Redesigning a minibinder against a bacterial peptidase A9 domain-containing protein

The binder covered a surface of mixed character on its target, a bacterial peptidase A9 domain-containing protein, or possibly one domain of it. Helix, strand and loop residues formed a largely hydrophobic patch, accompanied by lysines and an arginine.

Target sequence: MSKYNPLWQHLQNNKTDLITLSFDEIKDILGFPIDHSFLNYKKETRIYGYEVKKIFLKEKKIVFVKYEG

The starting design was a helical minibinder of 92 residues: GLVTAEDLKEEFLELLAEDIGLGYFFIFDYMTLVELGEVLEVENVSAEDAMEFIRFGVAYLRKHYPGAKPHLLRMAERRLKRVERIHRERNQ

Here is the predicted structure of the unmutated complex.
């Protein structure tokens, strides 16, 4: 199980087509801040029914969309 | 149109001025998108312009911030070689 499993569970529980989370919200969900290592897990998100649409580093947020596959 | 390498350089320098870690995150994000072949779809940037930006960004970090995050700099330089190879092979 990856260290990002709490984030994946949050996405699955939300069930909406598009989910935007700030870096602070992600930190609260995970218990640690997001950093560049997250990039190694972008494809894992798809297993849980979502994909990373875009990472907004200036706005400090990530947009996830439903991945239908 | 497309987002240009100059647009990316400007955003990189803004992020870098805020936090060196954000500068690295931005470069690594573009490297990942190039490796996956997704940079045009996700960022509206040609692969060639993304590569121009990546080369600029890594060189800039080496020149101006060599001691700030040396592990990340070495990682960025290794990844640049890999993504250059992928880009070159994809255009053959």
């Amino acid at each position: 199980m990856s260290k990002y499993n709490p984030l994946w569970q949050h996405l699955q529980n939300n069930k909406t087509d598009l989910i935007t989370l700030s870096f602070d919200e992600i930190k609260d969900i995970l218990g640690f801040p997001i950093d560049h290592s997250f990039l190694n897990y972008k494809k894992e998100t798809r297993i849980y029914g979502y994909e990373v649409k875009k990472i907004f580093l200036k706005e400090k947020k990530i947009v996830f969309v439903k991945y239908e596959g | 149109g497309l987002v240009t390498a100059e647009d990316l350089k400007e955003e990189f320098l803004e992020l870098l001025a805020e936090d060196i870690g954000l500068g690295y995150f931005f470069i690594f994000d573009y490297m990942t998108l190039v490796e996956l072949g997704e940079v045009l779809e996700v960022e509206n940037v040609s692969a060639e312009d993304a590569m121009e930006f990546i080369r600029f960004g890594v060189a800039y970090l080496r020149k101006h911030y060599p001691g700030a995050k040396p592990h990340l700099l070495r990682m960025a330089e290794r990844r640049l070689k890999r993504v250059e190879r992928i880009h070159r092979e994809r255009n053959q």

All structures and binding outcomes here were computed rather than measured.

At the start, Phe25 on the binder's second helix lay against target Asp35, His36, Leu39, Ile55 and Leu57, and nearby Phe26, Phe28 and Asp29 shared that patch. Binder Glu14, Glu18, Glu38 and Glu43 formed salt bridges with target Lys58, Lys60, Arg46 and Lys54, respectively. Each trial edited the best binder so far, called the incumbent, and was compared with it. Edits were carried forward only when a variant became the incumbent.

Trial 1 made Glu38→Ser in the third helix, and computed binding went down sharply. The glutamate had paired with target Arg46, whereas the variant could not be placed reliably on the target. Serine is short and neutral, so the loss of charge pairing was a likely cause.

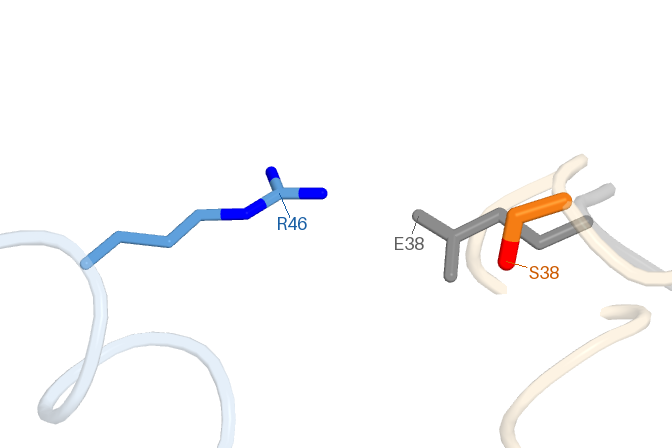
Glu38→Ser beside target Arg46, with the old side chain gray, the new one orange and the target blue. These views use one predicted model apiece and draw its polar contacts as dashes; some don't hold up in repeat predictions, and the text doesn't count them.

Trial 2 combined Phe26→Tyr, Phe28→Ala, Asp29→Asn and Leu36→Gln, and was expected to give a weaker binder. Tyr26 and Ala28 still met target Leu57 and His36, respectively, but Asn29 only grazed Leu39. Although Gln36 and Glu38 engaged target Lys43, binder Phe25 lost Ile55 and binder Leu72 lost His36. Looser packing may have outweighed the gains.

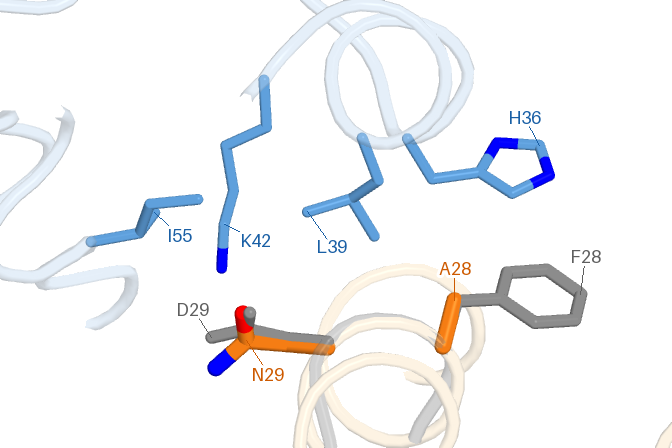
Asp29→Asn and Phe28→Ala with target His36, Leu39, Lys42 and Ile55.

Leu22→Lys, in trial 3, was predicted to be very harmful. This second-helix leucine had only brushed target Leu57 and Lys60, yet its replacement left no dependable model of the complex. A positive charge so near Lys60 may have been repelled.

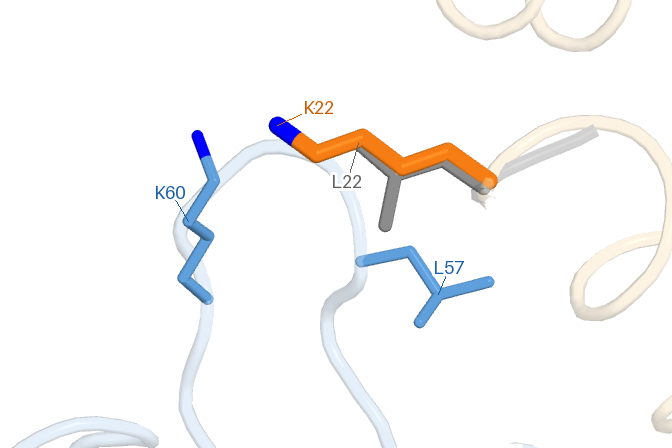
Leu22→Lys, overlaid on the earlier design's pose, near target Leu57 and Lys60.

Trial 4 introduced Leu15→Tyr, Leu22→Ala, Leu33→Phe and Glu38→Arg, and computed binding fell steeply. Leu15 had rested against target Leu57 and Lys58, while Leu22 and Leu33 had made only marginal contact. The variant's placement was uncertain. Reversing the charge opposite target Arg46 was a plausible cause, though it was not tested alone.

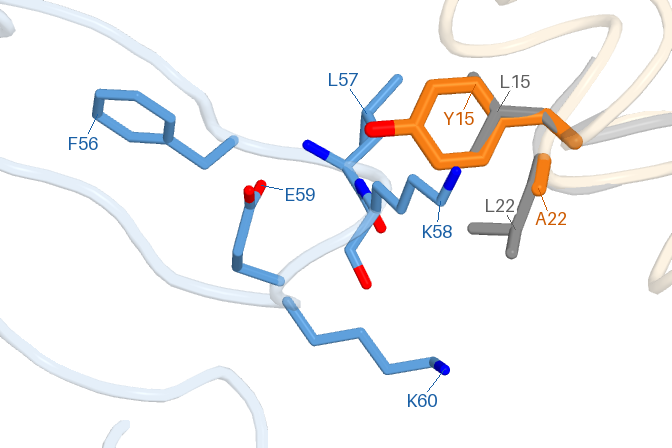
Leu15→Tyr and Leu22→Ala, overlaid on the earlier pose, with target Phe56 through Lys60.

With Asp29→Gly, trial 5 was expected to yield a much weaker binder. The aspartate had lain against target Leu39, and no trustworthy bound arrangement emerged without it. Glycine offers no side chain for packing and may also have destabilized the second helix.

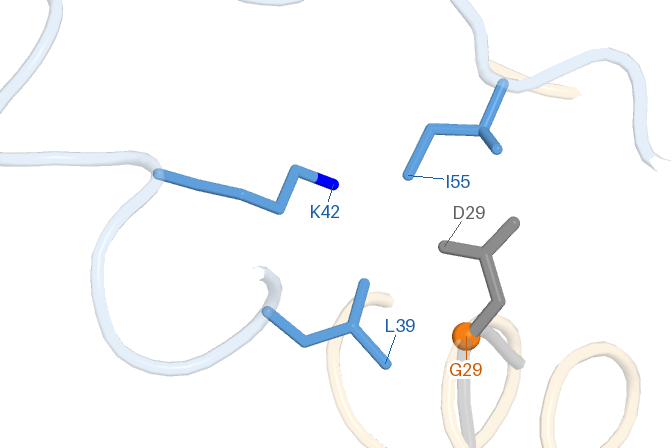
Asp29→Gly, overlaid on the earlier pose, with target Leu39, Lys42 and Ile55.

Trial 6 made Glu14→Leu in the first helix, an edit predicted to be strongly harmful. Glu14 had formed a salt bridge with Lys58 in a target loop, and the variant had no clear binding position. Leucine cannot pair with a charge, which suggested that the acid mattered here.

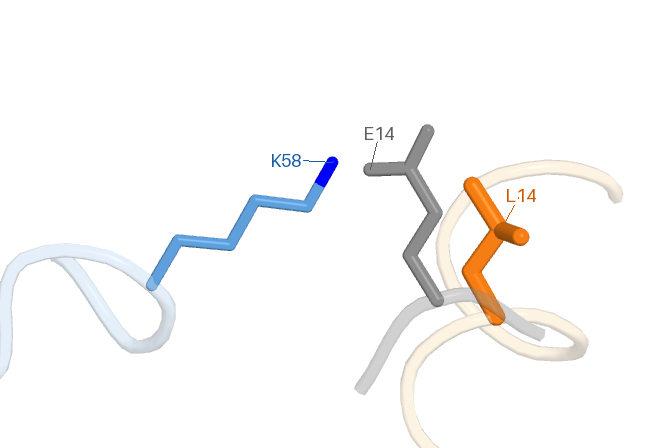
Glu14→Leu beside target Lys58.

In trial 7, Phe26→Tyr, Phe28→Tyr, Asp29→Gln and Thr32→Ala sent computed binding far down. The first three positions had contacted target Leu57, His36 and Leu39, respectively, and Thr32 had skimmed Leu39 and Lys42. Burying new hydroxyl groups might have been costly, but without a reliable complex the cause stayed unresolved.

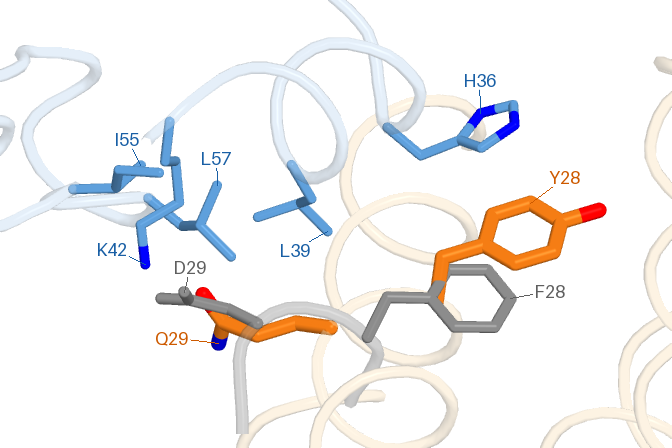
Asp29→Gln and Phe28→Tyr with target His36, Leu39, Lys42, Ile55 and Leu57.

Trial 8 brought together Leu15→Phe, Glu18→Asp, Phe25→Leu and Glu43→Tyr, a set predicted to be very harmful. It removed the central aromatic ring, shortened the acid facing target Lys60, removed the one facing Lys54 and added bulk beside Leu57 and Lys58. Any of these could explain why the variant found no convincing fit.

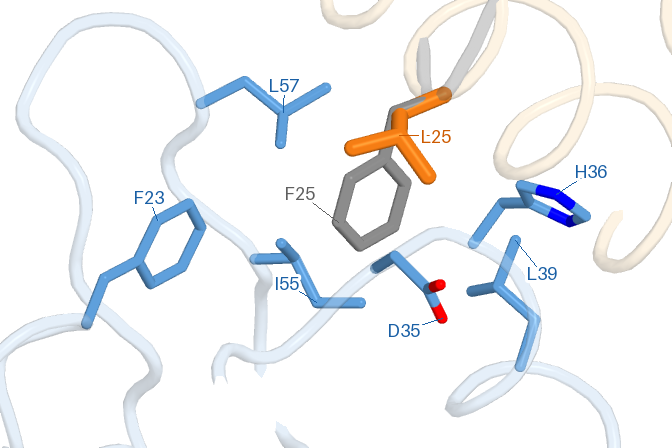
Phe25→Leu, overlaid on the earlier pose, with target Phe23, Asp35, His36, Leu39, Ile55 and Leu57.

Trial 9 made Asp29→Tyr, and computed binding went up. Tyrosine kept the contact with target Leu39, extended to Ile55 and hydrogen-bonded to that strand residue's backbone. Its ring probably suited the aliphatic surface while holding a hydroxyl within reach of the main chain. Elsewhere, binder Phe25 gained contact with target Phe23, and Glu38 gained a salt bridge to target Lys42. This variant became the incumbent.

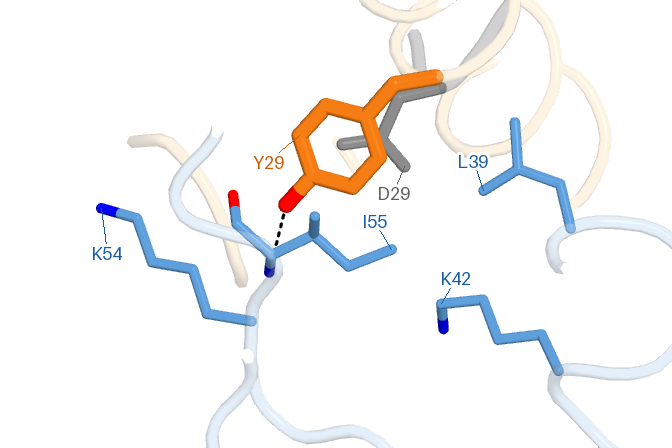
Asp29→Tyr with target Leu39, Lys42, Lys54 and Ile55.

Phe25→Tyr, Tyr29→Asp, Thr32→Ile and Leu72→Gln made up trial 10, and the result was expected to be a far weaker binder. Its position on the target was unresolved. Giving up Tyr29's hold on target Ile55 probably contributed, as might the added polarity at position 25 in the hydrophobic patch and at position 72 beside target His36.

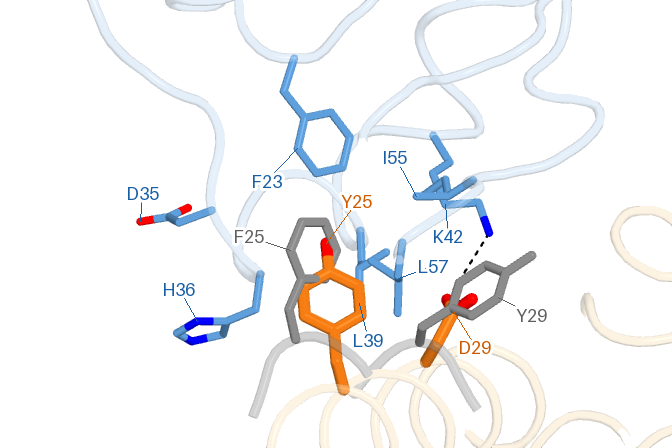
Phe25→Tyr and Tyr29→Asp with target Phe23, Asp35, His36, Leu39, Lys42, Ile55 and Leu57.

Trial 11 tested Phe25→Trp alone, and the edit was predicted to be harmful. The larger ring retained target Phe23, Asp35, His36, Leu39 and Leu57, but exchanged Ile55 for Ile34. It may have fitted less comfortably, although such similar contacts did not clearly explain the decline.

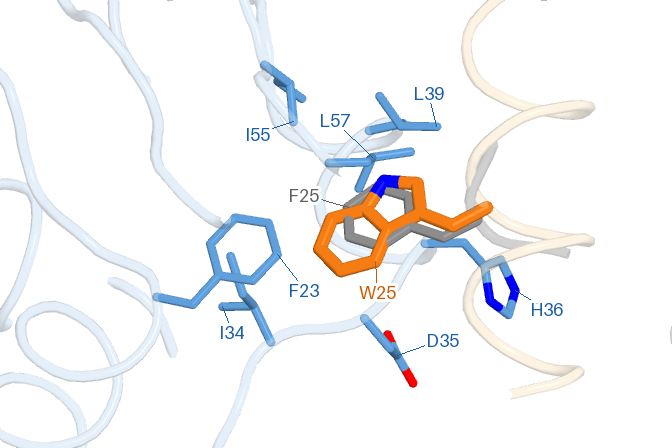
Phe25→Trp with target Phe23, Ile34, Asp35, His36, Leu39, Ile55 and Leu57.

Trial 12 combined Ile20→Pro, Phe25→Trp, Phe26→Met and Leu36→Asp, all in the second helix, and computed binding rose. Trp25 made the same contacts as in trial 11, Met26 preserved the contact with target Leu57, and position 20 still had no lasting target partner. Where Leu36 had grazed target Lys42 and Lys43, Asp36 formed a salt bridge with Lys43.

Since tryptophan alone had lowered computed binding, at least one accompanying edit presumably made the difference. The new charge pair was an appealing explanation, but no variant isolated it. All four edits joined Tyr29 in the new incumbent.

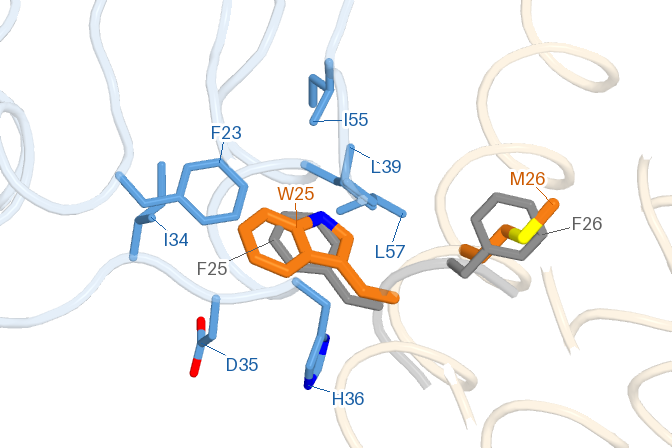
Phe25→Trp and Phe26→Met with target Phe23, Ile34, Asp35, His36, Leu39, Ile55 and Leu57.

In trial 13, Pro20→Val, Phe28→Leu, Tyr29→Glu and Val34→Leu were together predicted to be harmful. Binder positions 20 and 34 had no persistent target contact before or after, Leu28 still met target His36, and Trp25 gained Ile55. Glu29 reached target Leu39 and Ile55 but lacked the backbone hydrogen bond, and Glu38 lost its bridge to target Lys42. Those polar losses may have accounted for the drop.

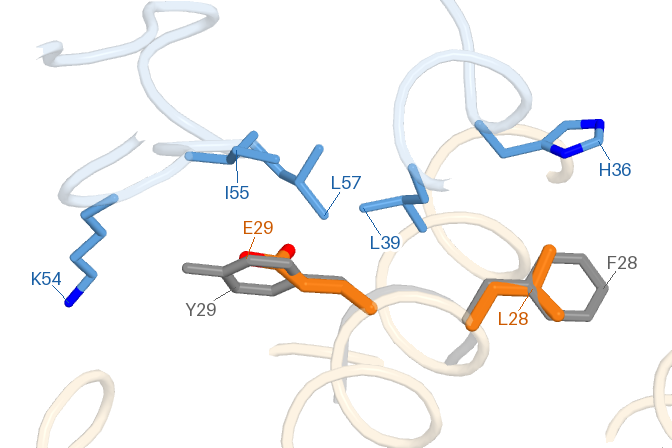
Tyr29→Glu and Phe28→Leu with target His36, Leu39, Lys54, Ile55 and Leu57.

Trial 14 applied Glu18→Gln, Trp25→Asn, Tyr29→Asp and Glu38→Trp, and computed binding went down heavily. No credible complex emerged. The variant lacked both the central rings and the acids that had paired with target Lys60 and Lys42, so packing and charge attraction probably suffered together.

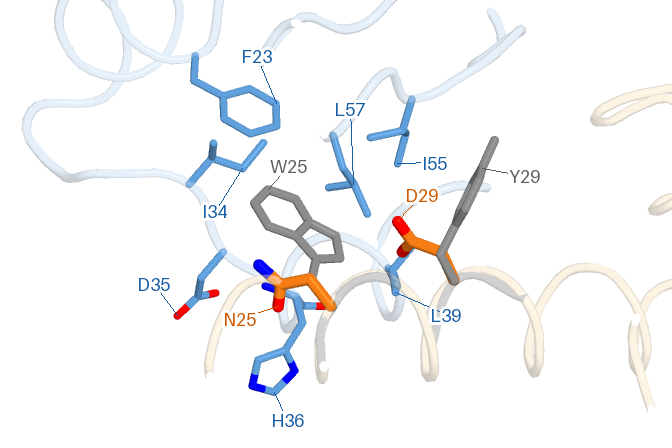
Trp25→Asn and Tyr29→Asp, overlaid on the earlier pose, with target residues including His36, Leu39, Ile55 and Leu57.

Leu15→Gln, in trial 15, was expected to make a much weaker binder. Leucine had nestled against target Leu57 and Lys58, which glutamine scarcely reached. Neighboring Glu14 also lost its salt bridge to Lys58, although Tyr29 gained contact with Leu57. A nonpolar side chain here seemed to help seat the first helix against the target loop.

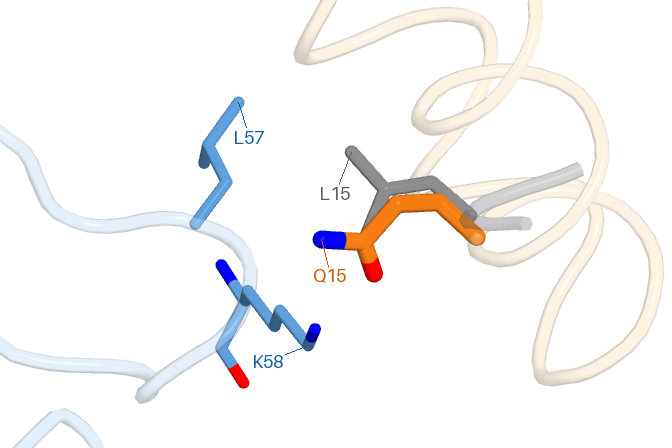
Leu15→Gln beside target Leu57 and Lys58.

Trial 16 made His87→Phe in the fifth helix, which was predicted to be harmless, leaving computed binding about level. Neither side chain made sustained contact with the target, which probably explained the indifference. The incumbent kept its histidine.

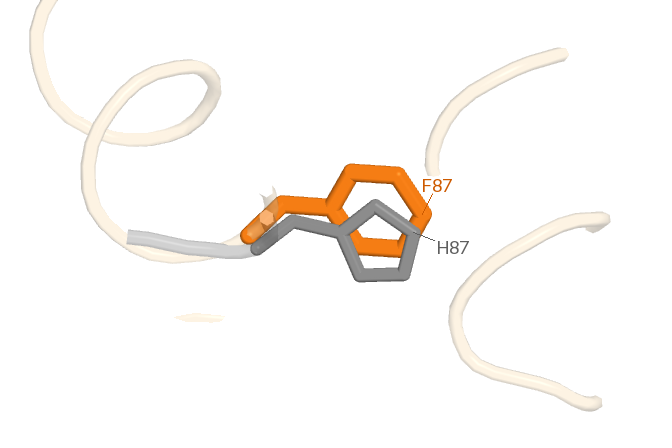
His87→Phe, with no target residue close enough to draw.

Trial 17 made Val42→Glu in the third helix, and computed binding dropped sharply. Valine had leaned on target Lys54, whereas glutamate only brushed Lys53. Binder Tyr29 lost both its packing and its hydrogen bond with target Ile55, and Glu38 lost its bridge to target Lys42. Despite the nearby lysines, this position appeared to need a compact nonpolar side chain that supported the surrounding interface.

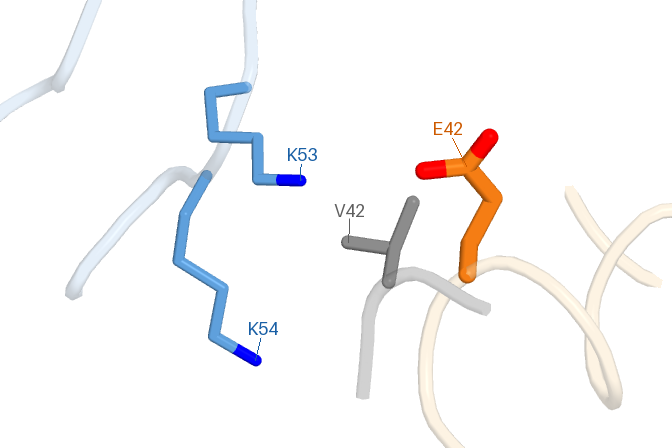
Val42→Glu beside target Lys53 and Lys54.

The best design overall came from trial 12 and carried Ile20→Pro, Phe25→Trp, Phe26→Met, Asp29→Tyr and Leu36→Asp. Its interface was modelled with confidence, and it was expected to be a far stronger binder than the starting design.

Final sequence: GLVTAEDLKEEFLELLAEDPGLGYWMIFYYMTLVEDGEVLEVENVSAEDAMEFIRFGVAYLRKHYPGAKPHLLRMAERRLKRVERIHRERNQ

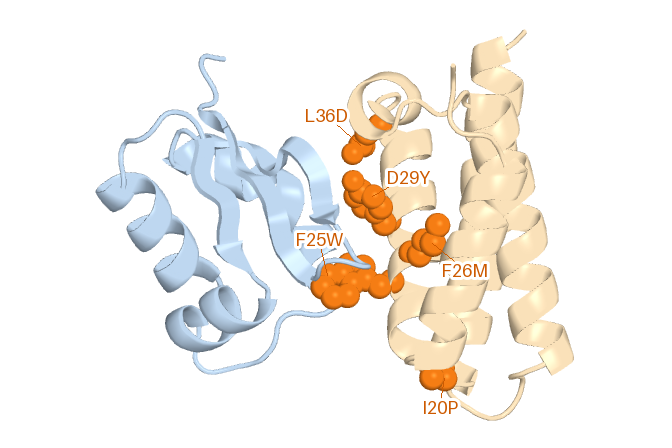
The whole final complex, with the target pale blue, the binder pale orange and side chains that differ from the start as orange spheres.

For this target, the predictions favored an aromatic center on the binder's second helix. Tyr29, which covered target Leu39 and Ile55 and bonded to the latter's backbone, was the only edit predicted to be helpful on its own. Position 25 suited a large hydrophobic ring, though tryptophan was favored only in the company of Pro20, Met26 and Asp36. Nonpolar support came from binder Leu15 and Met26 at target Leu57, Phe28 and Leu72 at target His36, and Val42 at target Lys54.

Around that center, the predictions favored acids at binder positions 14, 18, 36, 38 and 43, facing the target's lysines, with single-edit evidence for Glu14 and Glu38. They argued against removing those two charges, placing lysine at 22 or glycine at 29, and putting polar side chains in place of Leu15 or Val42, even with a target lysine close by.